# Mutating a minibinder against an EFG/EF2 domain protein

The target was a translation elongation factor EFG/EF2 domain-containing protein.

Target sequence: MTDSRTGVLARPVRGVKAYSRQTFGACVPTFGIVELDFEPLPEGVAASCEFACTAQPEPEPEYEKALVQGVMRELAGEGTEDPEGRRGGPVSARVVVRALKWHWVDSCEMVFVRLGALAVREALACVEEEREPRPIATRVRLFF

Starting binder sequence: SPTKEFAKIILDLADKATTEEQVDKLFDAVIDKMLKEEDPENFFIYKAVFKRLEEVANEILQQ

In silico complex, binder last:
């Protein structure tokens, strides 16, 4: 039984919250919180990511773009270089950003790329594991 | 203020937390509150709460 469709989100996953821990006191600004809704799309319909909120405080376009980049790359199946059609290939969903919290001193673009990717992974896991989302965190490990 | 009262409750619970799951639940509550926060001046209150929760989490991991 391998007829699972790797190109579609089987059901909505709403209220996915991702945030960064070790936000304060780190040498690198790591603060960020996002809330995303994931809605299914028919097979063959391209993924999208849109904002239904104003980032708080007043938006910095770079953080919004970084979040979208993280979401879209992860939905596209980062590592789809395998030409044999991996079952973990791209997943199409309509993503709606409900909240983006940032701070001009304690945030950076890379945090939001990571939070976007993390939120996608949580949404996909929720479908696979038949569970509701719970806030999920990144953790920073600073070793060389 | 309501945000300061919320923070006090979280900090009292943080001082009693002994498991990673307990700390994770406190982070969840703070995240839910922050997502509804409309006053940017309250950022410093949440920053202090985050710092304390991370300290508690680190103490638990080291034991």
């Amino acid at each position: 039984m391998t007829d699972s469709r790797t190109g579609v989100l089987a059901r909505p996953v709403r209220g996915v919250k991702a945030y960064s821990r070790q936000t304060f006191g780190a040498c690198v600004p790591t603060f960020g919180i996002v809330e995303l809704d994931f809605e299914p799309l028919p097979e063959g319909v391209a993924a999208s990511c849109e904002f239904a909120c104003t980032a708080q405080p007043e938006p910095e376009p770079e953080y919004e773009k970084a979040l979208v980049q993280g979401v879209m790359r992860e939905l596209a199946g980062e590592g789809t270089e395998d030409p044999e059609g991996r079952r973990g290939g791209p997943v199409s969903a309509r993503v709606v950003v409900r909240a983006l919290k940032w701070h001009w001193v304690d945030s950076c673009e890379m945090v939001f790329v990571r939070l976007g990717a993390l939120a996608v992974r949580e949404a996909l896991a929720c479908v696979e594991e038949e569970r509701e989302p719970r806030p999920i965190a990144t953790r920073v490990r600073l070793f060389f | 203020s309501p945000t300061k009262e919320f923070a006090k409750i979280i900090l009292d619970l943080a001082d009693k937390a002994t498991t990673e799951e307990q700390v994770d639940k406190l982070f969840d509550a703070v995240i839910d509150k922050m997502l509804k926060e409309e006053d940017p001046e309250n950022f410093f209150i949440y920053k202090a709460v985050f710092k304390r929760l991370e300290e508690v989490a680190n103490e638990i991991l080291q034991q």

All structures and changes in binding described here were predicted by computation, not measured.

1. K25M+F27K+L35F ranked far lower than the starting design, which remained the parent. On the binder's helix 2, F27 had rested against target Y19 and R21, and L35 against target K17 and I33, while K25 only grazed target R134. The mutant could not be placed reliably on the target, and no single mutation could be blamed.

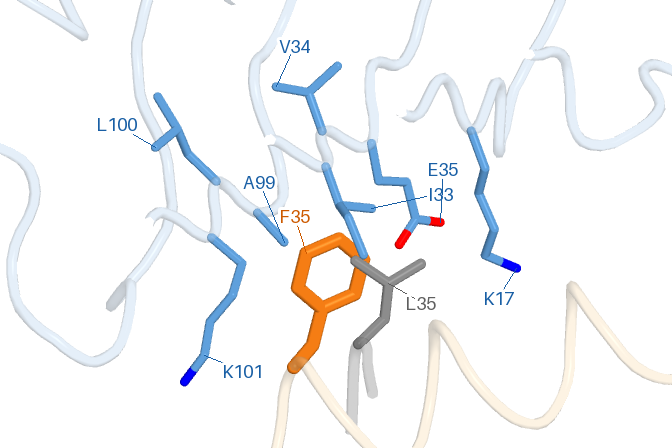
L35F near target K17, I33 and E35, with the old side chain gray, the new one orange and target residues blue. Throughout, dashed lines are the polar contacts of just the one model drawn; the discussion ignores those that don't recur across predictions.

2. F43M was predicted to be helpful and became the parent. The phenylalanine, on helix 3, had lain against target F31 and H103, whereas methionine met target K101. The binder also shifted, bringing its I31 to target P135 and its K47 to target F31. A slimmer, more flexible side chain may have let the helices settle better.

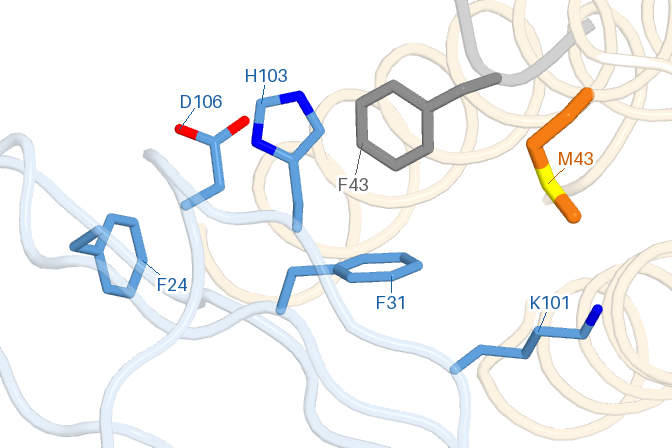
F43M beside target F31, K101 and H103.

3. D28F gave a large predicted loss. The aspartate on helix 2 had formed a salt bridge with target R134 and touched target P135. No trustworthy binding arrangement emerged for the mutant, but a wholly nonpolar ring may be a poor substitute for a side chain able to make polar contacts here.

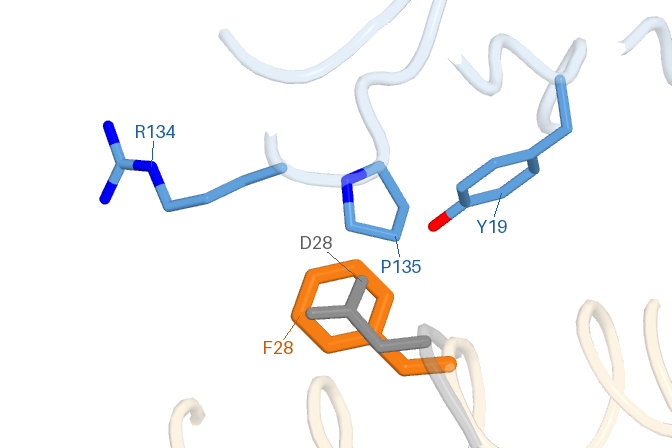
D28F with target Y19, R134 and P135.

4. K47H ranked higher and was carried forward. The lysine on helix 3 had leaned on target F31. Histidine kept that contact, reached target H103 and hydrogen-bonded to target D106, plausibly because its ring offers both a flat face and polar nitrogens. Elsewhere, binder F50 met target F31, binder E54 met target R21, and binder K51 formed a salt bridge with target D106.

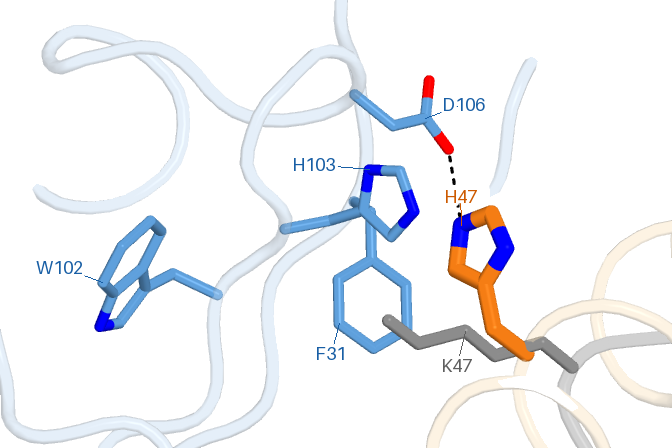
K47H among target F31, H103 and D106.

5. L61E was predicted to be harmless but no better, so the parent stayed. Like the leucine, the glutamate near the end of helix 3 lay against target F24, and it added salt bridges to target R139 and R141. These brought no evident benefit, perhaps because water competes well for charges at the edge of an interface.

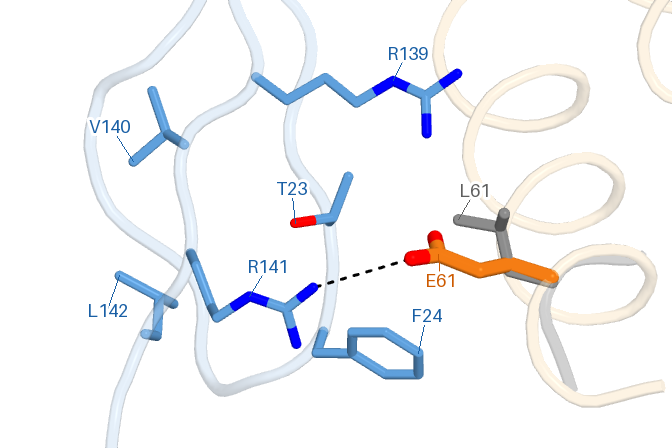
L61E near target F24, R139 and R141.

6. I31Q was predicted to be very harmful. The isoleucine on helix 2 had nestled against Y19 and I33 on the target's strands, and with glutamine the binder found no dependable position. A polar amide probably suits this hydrophobic patch poorly, since burying it costs hydrogen bonds to water.

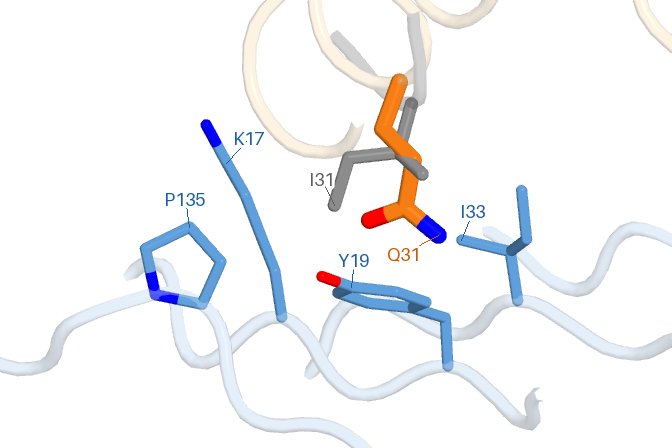
I31Q laid onto the parent's pose, with target K17, Y19, I33 and P135.

7. D24L+F27L+E54R brought a large predicted loss. Binder D24 gave up its salt bridge to target R21, and L27 only brushed target Y19, where F27 had covered both Y19 and R21. On helix 3, R54 traded glutamate's hydrogen bond to the target Q22 backbone for bonds to target S20 and T30, while binder Q62 left target F24. Removing acids and adding a positive charge beside target R21 was probably unfavorable, though the mutations were not tested separately.

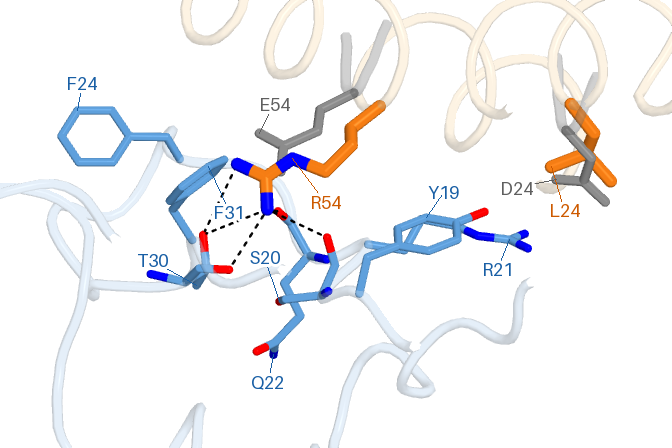
E54R and D24L around target Y19, S20, R21, Q22 and T30.

8. K51S ranked far below the parent. The lysine on helix 3 had made a salt bridge with target D106, which a short, neutral serine cannot reproduce. The mutant's placement was uncertain, suggesting that this charge pair helped anchor the helix.

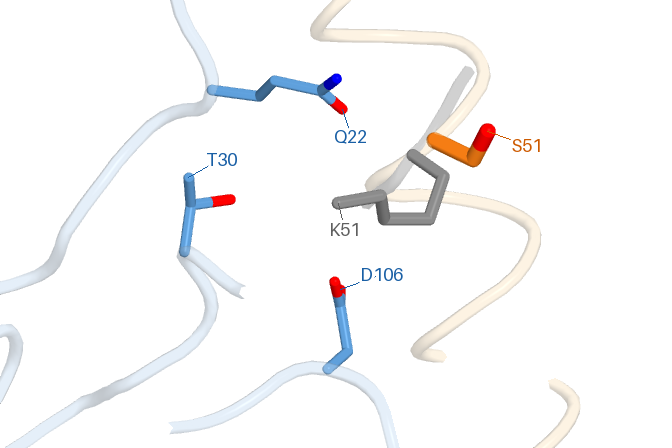
K51S superimposed on the parent's pose, with target Q22, T30 and D106.

9. F27Q+L35K+E54N was predicted to be strongly harmful. In the parent, F27 had contacted target Y19 and R21, L35 target K17, I33 and E35, and E54 target R21 and Q22. The mutant yielded no reliable complex. Making hydrophobic positions polar is a likely cause, although the lost glutamate may also have mattered.

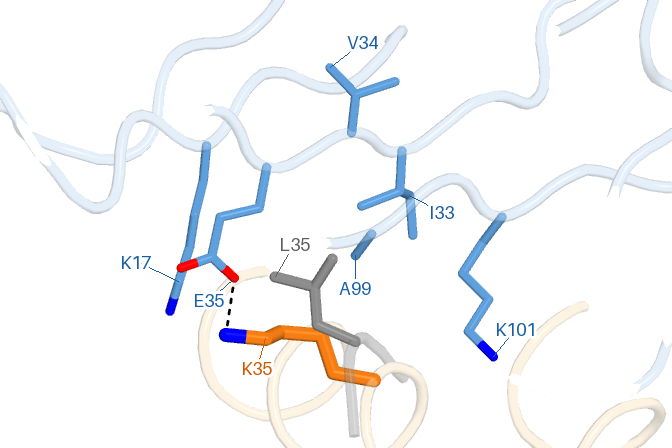
L35K beside target K17, I33 and E35.

10. L61P ranked level with the parent and was not kept. Proline made no lasting contact with the target, so leucine's contact with target F24 vanished, as did that of binder Q62. Proline usually disrupts helices, but this close to the chain's end there was probably little to disrupt.

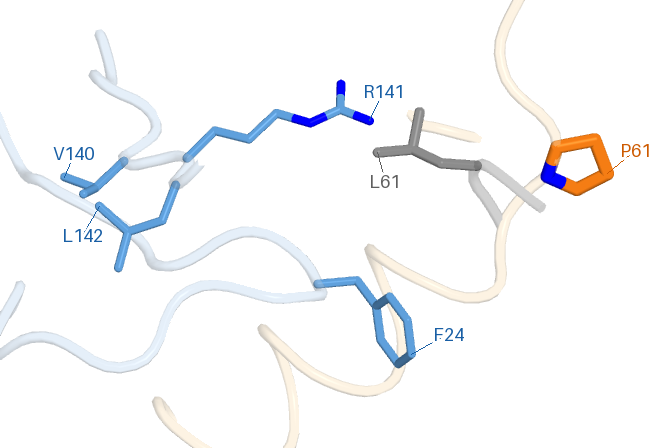
L61P near target F24, V140 and R141.

11. L61Q was likewise predicted to be harmless, leaving the parent unchanged. Glutamine sat against target F24 as leucine had. With charged, polar and helix-breaking replacements all tolerated, binder position 61 appeared to contribute little.

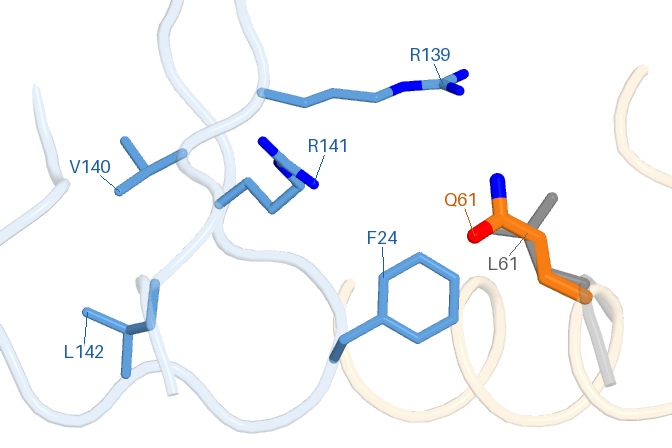
L61Q with target F24, R139 and R141.

12. D28H+E38T+F44E produced a predicted gain and became the parent. Binder H28 kept aspartate's contact with target P135 and also lay against target Y19, hydrogen-bonding to it as phenylalanine could not. In the binder's loop, position 38 merely went from skimming target Q56 to skimming target A55. On helix 3, E44 hydrogen-bonded to target H103, where F44 had lacked a steady partner. The histidine is a plausible contributor, but this mutant could not apportion the credit.

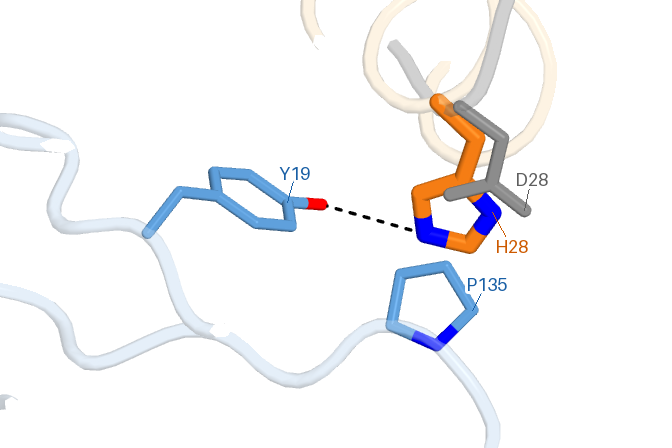
D28H beside target Y19 and P135.

13. I31F led to a large predicted loss. Phenylalanine retained isoleucine's contacts with target Y19 and I33 and added target K17 and P135, while binder K51 gained contacts with target T30 and D106. The contacts alone do not explain the result. Taken with I31Q, it suggests that this site needs a particular size and shape as well as hydrophobicity.

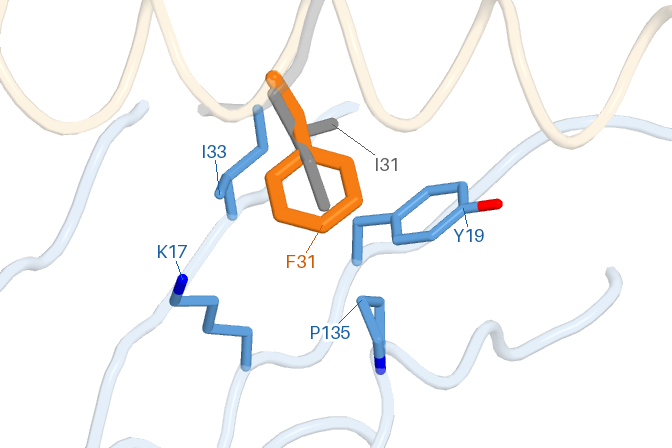
I31F among target K17, Y19, I33 and P135.

14. L35P was predicted to be harmful. Proline still touched target K17 but lost leucine's reach to target I33 and E35. Binder H28 also lost its hydrogen bond to target Y19, and binder D32 its salt bridge to target K17. New contacts from binder I31 and F50 evidently did not compensate for what may have been a distorted end to helix 2.

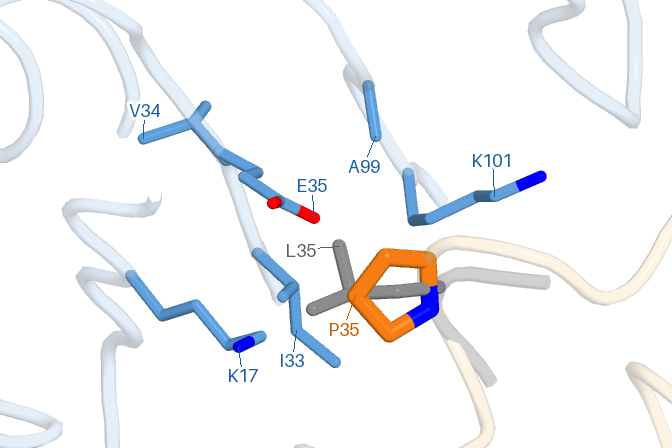
L35P near target K17, I33 and E35.

15. E44Q made no appreciable difference to the ranking and was not adopted. Glutamine lost the hydrogen bond to target H103, while the backbone of binder M34 gained one to target K101. Either the E44 bond was worth little or the new one offset its loss.

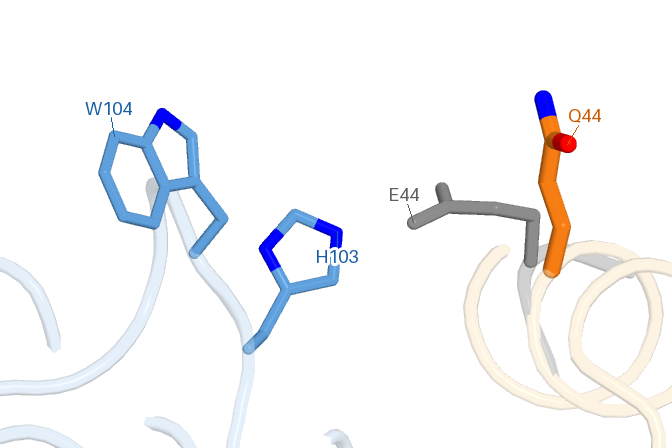
E44Q with target H103 and W104.

16. L35A+H47A+K51N ranked much lower. It removed the leucine lying against target K17, I33 and E35, the histidine engaging target F31, H103 and D106, and the lysine paired with target D106. No convincing complex was predicted. Given K51S, losing the lysine might have sufficed, so the cost of each alanine remained unknown.

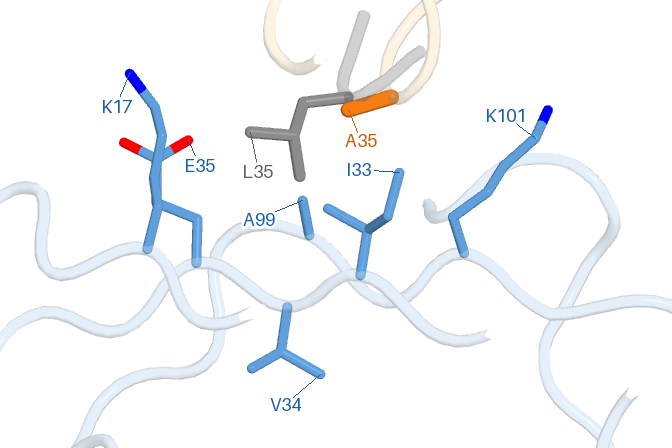
L35A beside target K17, I33 and E35.

17. I31V+F50H+E54V came out as a predicted loss. Binder V31 preserved the contacts with target Y19 and I33. On helix 3, H50 stayed against target F31 and bonded to the target S20 backbone, but gave up phenylalanine's contacts with target Y19 and R21. Binder V54 still touched target R21 and Q22 without glutamate's hydrogen bond. These losses may have outweighed the additions, which included a salt bridge from binder E20 to target R21, but no mutation was isolated.

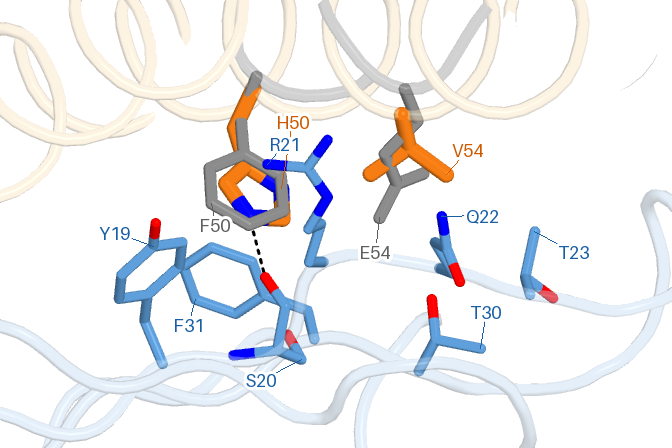
E54V and F50H around target Y19, S20, R21, Q22 and F31.

18. H28F+I31F+F50V was predicted to be very harmful. Binder F28 touched target Y19, P135 and I136 but lacked histidine's hydrogen bond, and binder F31 met target Y19 and I33 as isoleucine had. Binder V50 no longer held any of phenylalanine's contacts, and binder F27 came away from target Y19. Because I31F alone had caused a large loss, the effects of its companions were unclear.

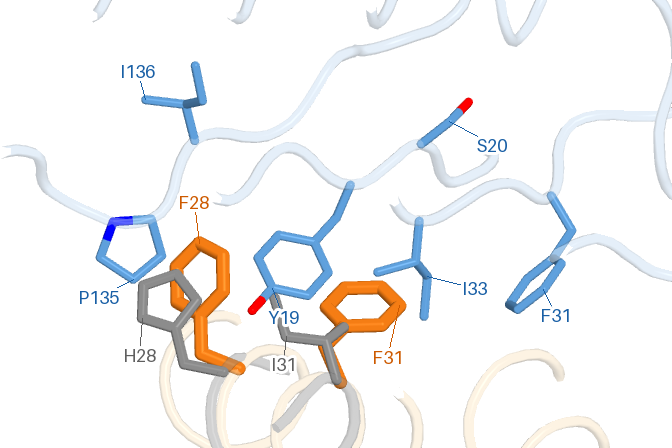
H28F and I31F near target Y19, I33, P135 and I136.

The best design was mutant 12, which carried D28H+E38T+F43M+F44E+K47H relative to the start. It ranked far higher than the starting design, and its interface was predicted with confidence.

Final binder sequence: SPTKEFAKIILDLADKATTEEQVDKLFHAVIDKMLKETDPENMEIYHAVFKRLEEVANEILQQ

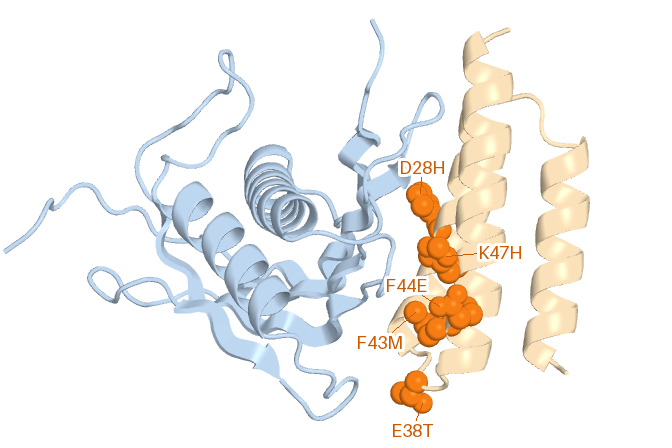
The whole final complex, with the target pale blue, the binder pale orange and side chains that differ from the start as orange spheres.

The predictions favor a binder that covers target Y19, F31 and I33 with well-fitted hydrophobic side chains. On the binder, that means isoleucine at 31, where both a polar and a bulkier replacement fared badly, and leucine at 35. Binder F27, M34 and F50 complete the patch, although M34 was never varied and the phenylalanines were changed only in combinations.

Around that patch, the predictions favor histidine at binder position 47 and lysine at 51, both engaging target D106, and a flexible methionine over phenylalanine at 43. Position 28 appears to suit a hydrogen-bonding side chain such as histidine, facing target Y19. Acids at binder positions 24 and 54, near target R21, also look worth keeping, on the evidence of combined mutations. Binder position 61 is permissive, and 44 accepts glutamate or glutamine.

The changes to avoid in the binder are phenylalanine at 28 or 31, glutamine at 31, proline at 35 and loss of the lysine at 51. For predicted binding to this target, a good fit at the center appears to count for more than extra contacts at the edge.